# Side-chain swaps in an antibody Fv against Peptidase M14

The target is Peptidase M14 from unclassified Verrucomicrobiota, possibly a single domain of it: MNREFWRDSAEPEVRILEAELLANRFYGIISLHADDTCTGLYGYAHDRLLNEALLRPALAASEQILPRDQRPMIDGFSAKEGVINQCFCGVLAAPPDQRPQPFDVIFETPALEPLDVQAQAAAVALQAILDEYRGFIAQGQDL

The starting Fv, with its heavy (HC) and light (LC) chains each numbered sequentially, is: VH: QVQLQESGPGLVKPSETLSLTCTVSGSSIKYIFFHWVRQPPGKGLEGLGVIDFDGRTEYNSALMSRVTISKDNSKSQVSLKMSSLTAADTAVYYCARPSIYYSLGVWGQGTTVTVSS VL: DIQMTQSPSSLSASLGDRVTISCSASQGIRYRLNWYQQKPDGTVKLLIYYASSLQSGVPSRFSGSGSGTDYTLTISSLQPEDIATYYCQQSYDYRATFGGGTKLEIK

A model of the two together, with the target as the first chain:
């Protein structure tokens, strides 16, 4: 399923998700992943300032539960303070021509940690992302 | 960077309600868990309870009928209320927050509360 | 509530000694055991988290070990600044239950 979105995939799961993304105009997508090759939290911002502005508070809040991955290279991508800004095709994302462009972040937990601890870190991150987005929209409404 | 400072009355009478405030500086408290911990004179640390980022609480079972913890994100404050005070509630009261794996990495300096007639 | 039993309650040792403090939980806590140092002025700081992980800025003479219900704090070579009371604490169920403390004094 990874790297097949918006690329004419034959995978049934990808086709179902693409149909839902076309039928619904979501304001944002938050993908929760686990990685058995890391020992800390990290996320993907896809080279967008809004995504980075959502991820940084999420990672900072979740650090009270699990450490943040501080490596300069994570999963083969350049990283800074747990944030990967690399933009790449084929991941779960909104339709490429949807406007306005929704936010789109991936949050990764270390898979070898207990599941309940990973779930709590993800819950804190979700709350942080949503609250930061609400604040962003409230400020934008005044413009 | 992040600092916690407890405040409240130094002297309180038996049967009254204790109200303490932990004021947090250096960051938002919106997503942060907080603990209240006390230490009676000559005794050990005793956890009173925790409030999570979502406002849910867990209390020490021996004290849960008398303890209330609350959080005001807009004021950057965490509060402790304890009813029906006795001399046994005389202690130093600390607020603390987790840093990693729910370990309490940041502590306030503590505030002394004496319960006496 | 999870009960934490800490021993000894007090300890006298000479400078340079190896010091060991024990902590036992009433149930398995899956390494969610933390150690704290309280200086005589009342200041509390985290030493060890997750049973054996050393907090940043803590001297390497401090170490933690254990599993299941039984955990240990070790000071490999006692220094004058280690005069303090030491507490274990479980973080398995959020309630921050502490052991009774170990008061460490220098002979």
């Amino acid at each position: 399923m990874n790297r097949e979105f918006w690329r004419d995939s034959a995978e049934p799961e990808v086709r179902i998700l693409e149909a839902e993304l076309l039928a619904n105009r979501f304001y944002g997508i938050i993908s929760l992943h686990a990685d058995d090759t890391c020992t800390g939290l990290y996320g993907y911002a896809h080279d967008r300032l809004l995504n980075e502005a959502l991820l940084r508070p999420a990672l900072a809040a979740s650090e009270q539960i699990l450490p943040r991955d501080q490596r300069p290279m994570i999963d083969g991508f350049s990283a800074k303070e747990g944030v990967i800004n690399q933009c790449f095709c084929g991941v779960l994302a909104a339709p490429p021509d949807q406007r306005p462009q929704p936010f789109d972040v991936i949050f990764e937990t270390p898979a070898l940690e207990p599941l309940d601890v990973q779930a709590q870190a993800a819950a804190v991150a979700l709350q942080a992302i949503l609250d930061e987005y609400r604040g962003f929209i409230a400020q934008g409404q005044d413009l | 960077q992040v600092q916690l400072q407890e405040s409240g009355p130094g002297l309180v009478k038996p049967s009254e309600t204790l109200s303490l405030t932990c004021t947090v500086s250096g960051s938002s408290i919106k997503y942060i868990f907080f603990h209240w911990v006390r230490q009676p004179p000559g005794k050990g640390l005793e956890g009173l309870g925790v409030i999570d980022f979502d406002g849910r609480t867990e209390y020490n079972s021996a004290l849960m009928s008398r303890v209330t913890i609350s959080k005001d994100n807009s004021k950057s404050q965490v509060s402790l209320k304890m009813s029906s005070l006795t001399a046994a509630d005389t202690a130093v009261y600390y607020c603390a927050r987790p840093s990693i794996y729910y370990s309490l990495g940041v502590w306030g300096q503590g505030t002394t509360v004496t319960v006496s007639s | 509530d999870i009960q934490m039993t800490q021993s000894p309650s007090s300890l006298s040792a000479s400078l340079g000694d190896r010091v060991t403090i024990s902590c036992s939980a009433s149930q398995g806590i899956r390494y969610r055991l933390n150690w704290y140092q309280q200086k005589p002025d009342g200041t509390v700081k985290l030493l060890i988290y997750y049973a054996s992980s050393l907090q940043s800025g803590v001297p390497s003479r401090f170490s933690g070990s254990g599993s299941g219900t039984d955990y240990t704090l070790t000071i490999s070579s006692l220094q004058p600044e280690d005069i303090a009371t030491y507490y274990c604490q479980q973080s398995y169920d959020y309630r921050a239950t502490f052991g009774g403390g170990t008061k460490l004094e220098i002979k």

All structures and effects described here come from computation, not from experiment.

## The CDR-H3 loop and its neighbors

If HC Y101F is engineered into the starting design, our initial template, the target is predicted to find it a looser partner. HC Tyr101, in CDR-H3, makes backbone hydrogen bonds with the target's Gln64 and Ile65, rests against Leu66, Pro67 and Glu113, and also hydrogen bonds to Glu113. Phenylalanine lacks the hydroxyl, which may matter, but this candidate has no reliable pose to inspect.

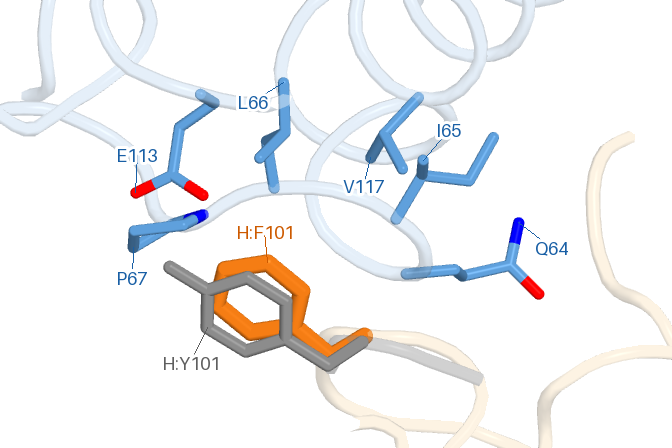
HC Y101F near target Gln64, Ile65 and Glu113, with the old side chain gray, the new one orange and target residues blue. Throughout, dashed lines are the polar contacts of just the one model drawn; the discussion ignores those that don't recur across predictions.

The candidate HC Y101W + LC R32K is predicted to bind more loosely than the template. It replaces the same tyrosine with a bulkier ring and shortens LC Arg32, which lies against the target's Pro114 from CDR-L1. The pose is again uncertain, and neither swap can be blamed alone.

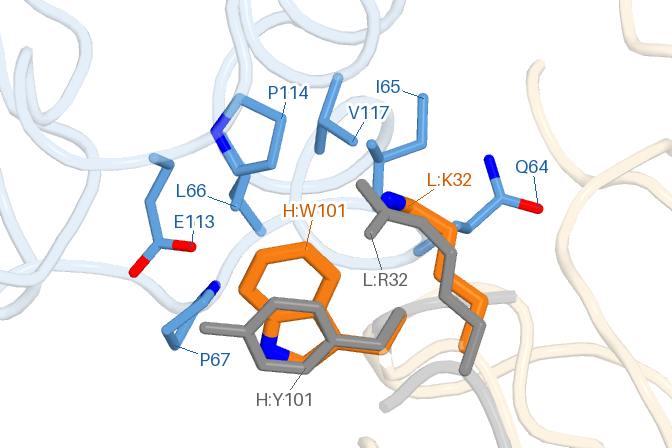
HC Y101W + LC R32K near target Leu66, Glu113 and Pro114.

For HC I32G + I100L, predicted binding is lower. In the template, HC Ile32 in CDR-H1 touches the target's Gln64, while HC Ile100 in CDR-H3 bonds to the Gln64 backbone and leans on Pro67. Glycine removes a side chain and leucine moves a branch point. Either could unsettle the loops, but no dependable pose shows how.

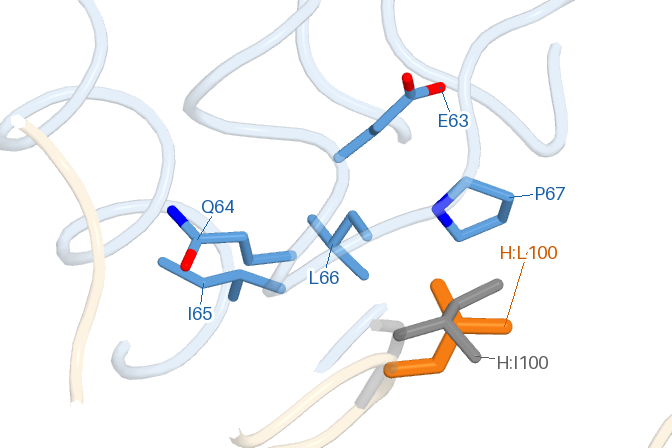
HC I100L near target Gln64, Leu66 and Pro67.

## The CDR loops facing target residues 113 to 132

If HC Y31F is made, the binder is expected to bind better. HC Tyr31, in CDR-H1, contacts the target's Ala61, Ala128 and Asp131 and hydrogen bonds to Glu132. Phenylalanine gives up that bond and the Ala61 contact, adds Gln127, and keeps a backbone bond to Gln64. A wholly nonpolar ring may sit more comfortably on this helix, with no hydroxyl to strip of water. This candidate becomes the template.

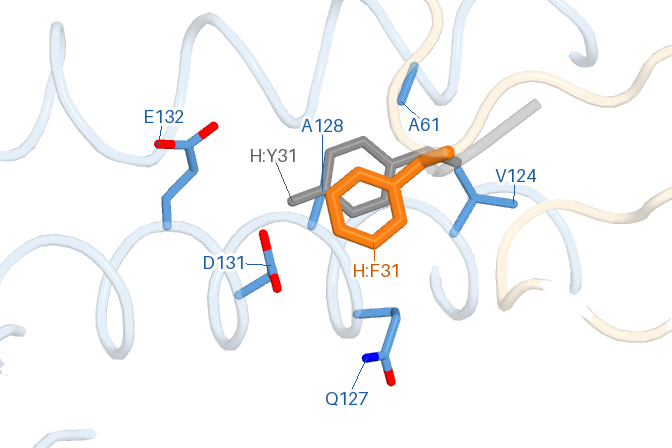
HC Y31F near target Gln127, Ala128, Asp131 and Glu132.

The HC Y101M candidate is predicted to lose affinity. Methionine keeps the tyrosine's backbone bond to the target's Ile65 and its current contact with Val117, but loses Leu66 and Glu113, including the hydrogen bond. A flexible chain seems a poor substitute for the broad, hydroxyl-bearing ring, so tyrosine stays.

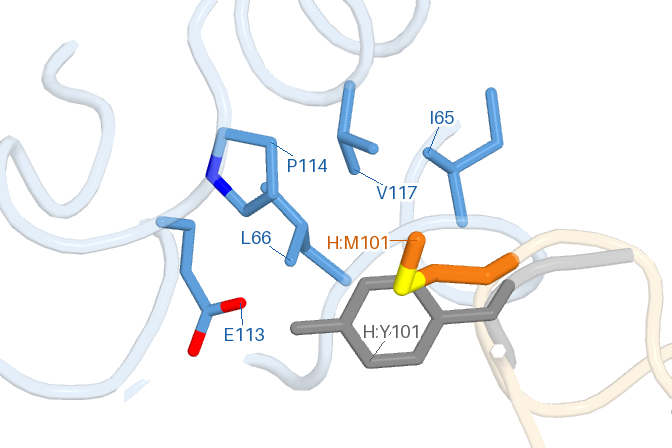
HC Y101M near target Ile65, Leu66, Glu113 and Val117.

With LC R32Y, modelled engagement with the target intensifies by a large margin. In the current template, LC Arg32 forms a salt bridge with the target's Asp116. Tyrosine instead hydrogen bonds to Glu113 and covers Pro114 and Val117, a nonpolar surface that plausibly suits a ring better than a charge.

The neighbors adjust too. HC Tyr101 gives up its Glu113 bond and Val117 contact and meets Pro67, while HC Tyr102 reaches Val117 and HC Phe33 reaches Ile65. The swap is carried forward.

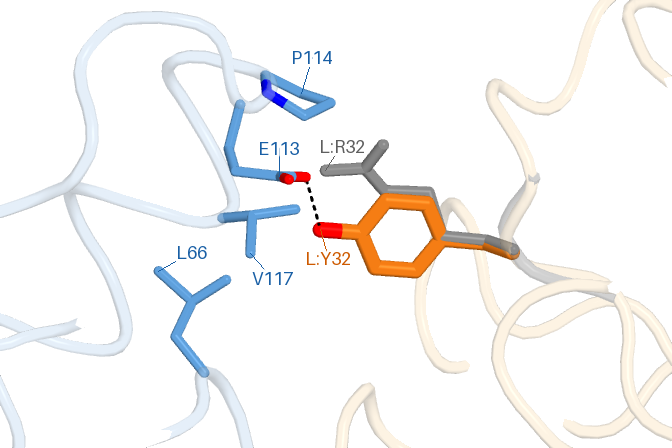
LC R32Y near target Glu113, Pro114 and Val117, with the old binder laid onto the new pose.

With HC F31V built in, the target is expected to find the binder a looser partner. Valine retains the target's Gln127 and Ala128 and picks up Ala61, but it no longer reaches Asp131. Next door, HC Lys30 loses its salt bridge to Asp131. Despite new contacts from HC Ile32 and Phe33, valine appears too small to hold this end of the interface.

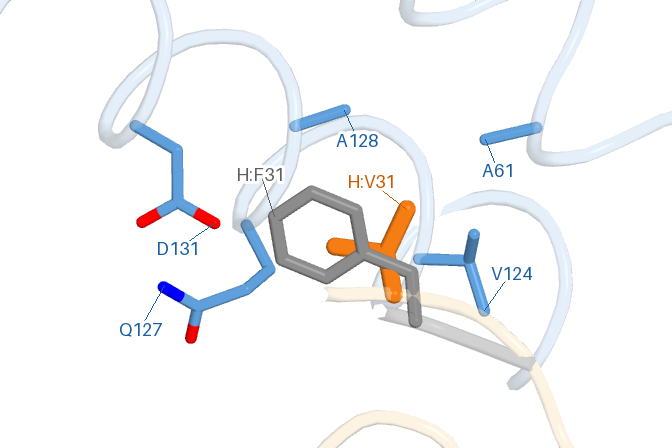
HC F31V near target Ala61, Gln127, Ala128 and Asp131.

## Around target Gln64 and Pro67

The candidate HC Y101F + Y102A is predicted to bind far more loosely than the template. Both CDR-H3 tyrosines make backbone bonds to the target's Gln64, and HC Tyr102 also lies against Ile65 and Val117 and hydrogen bonds to Gln120. Alanine is too short to reproduce those side-chain contacts. However, no trustworthy pose emerges, and HC Y101F is already unfavorable in an earlier template, so the loss cannot be assigned to alanine alone.

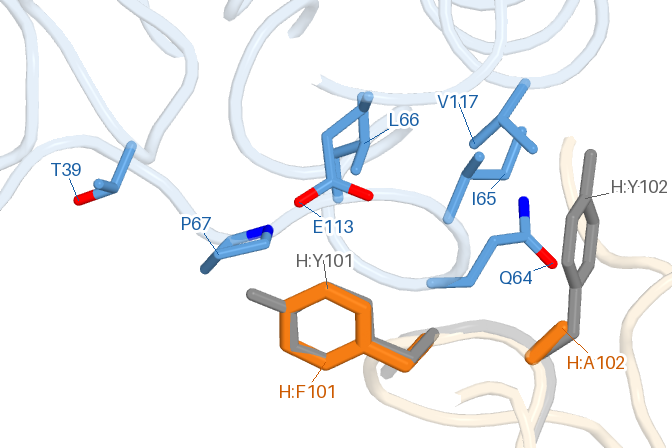
HC Y101F + Y102A near target Gln64, Ile65 and Val117, with the variant laid onto the earlier design's pose.

For HC I100V + LC Y50H, predicted binding is higher. The smaller HC Val100 rests on the target's Pro67 just as isoleucine does. In CDR-L2, LC Tyr50 touches and hydrogen bonds to Glu113, whereas histidine only grazes it. These contacts do not explain the gain, and neither swap is tested alone. Both enter the template.

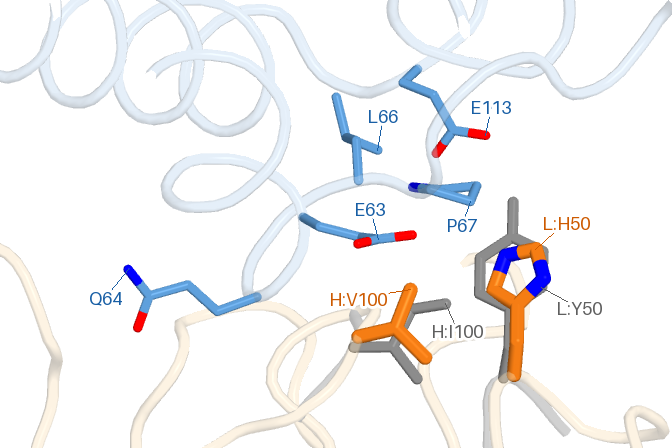
HC I100V + LC Y50H near target Pro67 and Glu113.

If HC F33T is made, binding is expected to be much worse. Threonine preserves this CDR-H1 position's backbone bond to the target's Gln64, but loses the ring's packing against Gln64 and Ile65. HC Tyr102 also loses touch with Val117. The ring probably both covers the target and supports CDR-H3, which a small polar side chain cannot do.

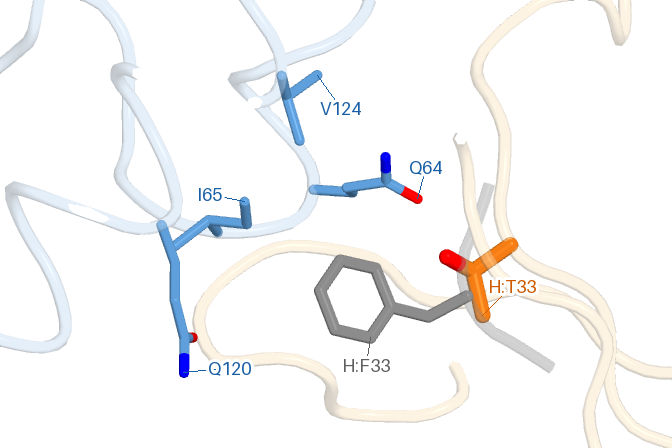
HC F33T near target Gln64 and Ile65.

## The flanks of the interface

The HC F31W candidate is predicted to keep roughly the template's affinity. Tryptophan retains the phenylalanine's contacts with the target's Gln127, Ala128 and Asp131, along with the Gln64 backbone bond, and adds Ala61. The site evidently has room for a larger ring without rewarding it, so phenylalanine stays.

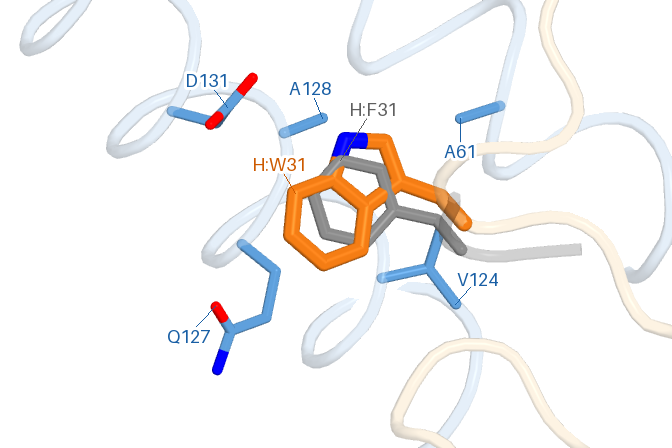
HC F31W near target Ala61, Gln127, Ala128 and Asp131.

With HC F53L + LC Y92V, engagement is expected to fade. HC Phe53, in CDR-H2, spans the target's Ala123, Val124 and Gln127, and leucine lets go of Ala123. LC Tyr92, in CDR-L3, rests on Pro114, while valine finds no lasting contact. CDR-H1 contacts also shift, with HC Lys30 gaining a salt bridge to Glu132 and HC Phe33 losing Ile65. Reduced coverage on both flanks may explain the result, though each swap's share is unknown.

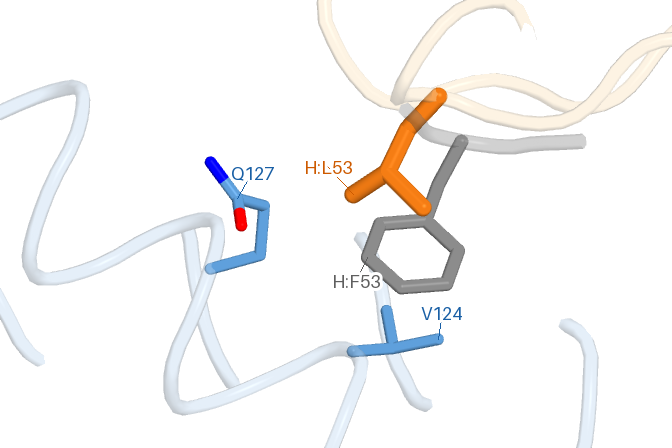
HC F53L near target Val124 and Gln127, with the old binder laid onto the new pose.

Engineering LC Y32R into the template is predicted to make it a looser partner. The restored arginine forms a salt bridge with the target's Glu113 but gives up the tyrosine's cover of Pro114 and Val117. LC Arg30 loses its hold on the Leu112 backbone and Pro114, and HC Tyr102 loses Val117. This reversal supports the view that packing here is worth more than a charge pair.

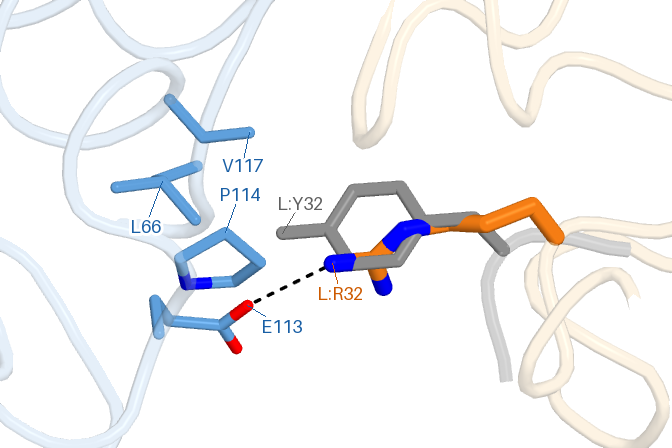
LC Y32R near target Glu113, Pro114 and Val117.

The candidate HC F31L is computed to be on par with the template. Leucine keeps the target's Gln127 and Ala128 and the Gln64 backbone bond, and trades Asp131 for Ala61. Neither aromaticity nor direct contact with Asp131 therefore seems essential, provided the side chain is nonpolar and large enough. The template is unchanged.

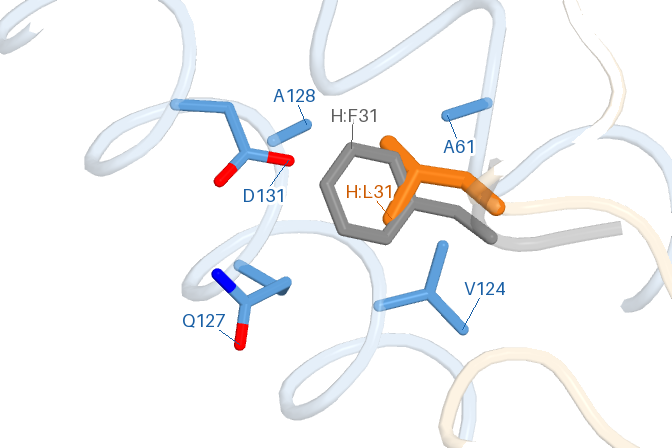
HC F31L near target Ala61, Gln127, Ala128 and Asp131.

## What this target wants from a binder

The best design carries HC Y31F + I100V and LC R32Y + Y50H. It has a confidently modelled interface and is predicted to bind far better than the starting Fv.

Its sequence is: VH: QVQLQESGPGLVKPSETLSLTCTVSGSSIKFIFFHWVRQPPGKGLEGLGVIDFDGRTEYNSALMSRVTISKDNSKSQVSLKMSSLTAADTAVYYCARPSVYYSLGVWGQGTTVTVSS VL: DIQMTQSPSSLSASLGDRVTISCSASQGIRYYLNWYQQKPDGTVKLLIYHASSLQSGVPSRFSGSGSGTDYTLTISSLQPEDIATYYCQQSYDYRATFGGGTKLEIK

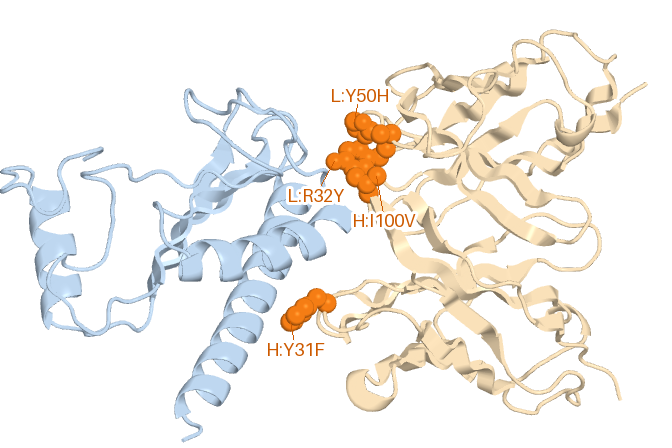
The whole final complex, with the target pale blue, the binder pale orange and side chains that differ from the start as orange spheres.

The predictions favor a center built around the target's Gln64 and Ile65, held by backbone hydrogen bonds and the rings of HC Phe33, Tyr101 and Tyr102. No replacement tried for HC Tyr101 matches it. HC Tyr102 is best retained too, although it is changed only in a pair.

On one flank, they favor tyrosine at LC 32, covering the target's Pro114 and Val117 while bonding to Glu113. On the other, they favor a sizeable, mostly nonpolar residue at HC 31 against Gln127 and Ala128. Phenylalanine, leucine and tryptophan all serve, beside the salt bridge from HC Lys30 to Asp131. HC Val100 with LC His50 is favored as a pair, for reasons that remain unclear.

The models argue against valine or tyrosine at HC 31, threonine at HC 33, arginine at LC 32, and shrinking HC Phe53 and LC Tyr92 together. Overall, they favor covering this target's nonpolar patches over keeping every hydrogen bond or salt bridge to its acidic residues.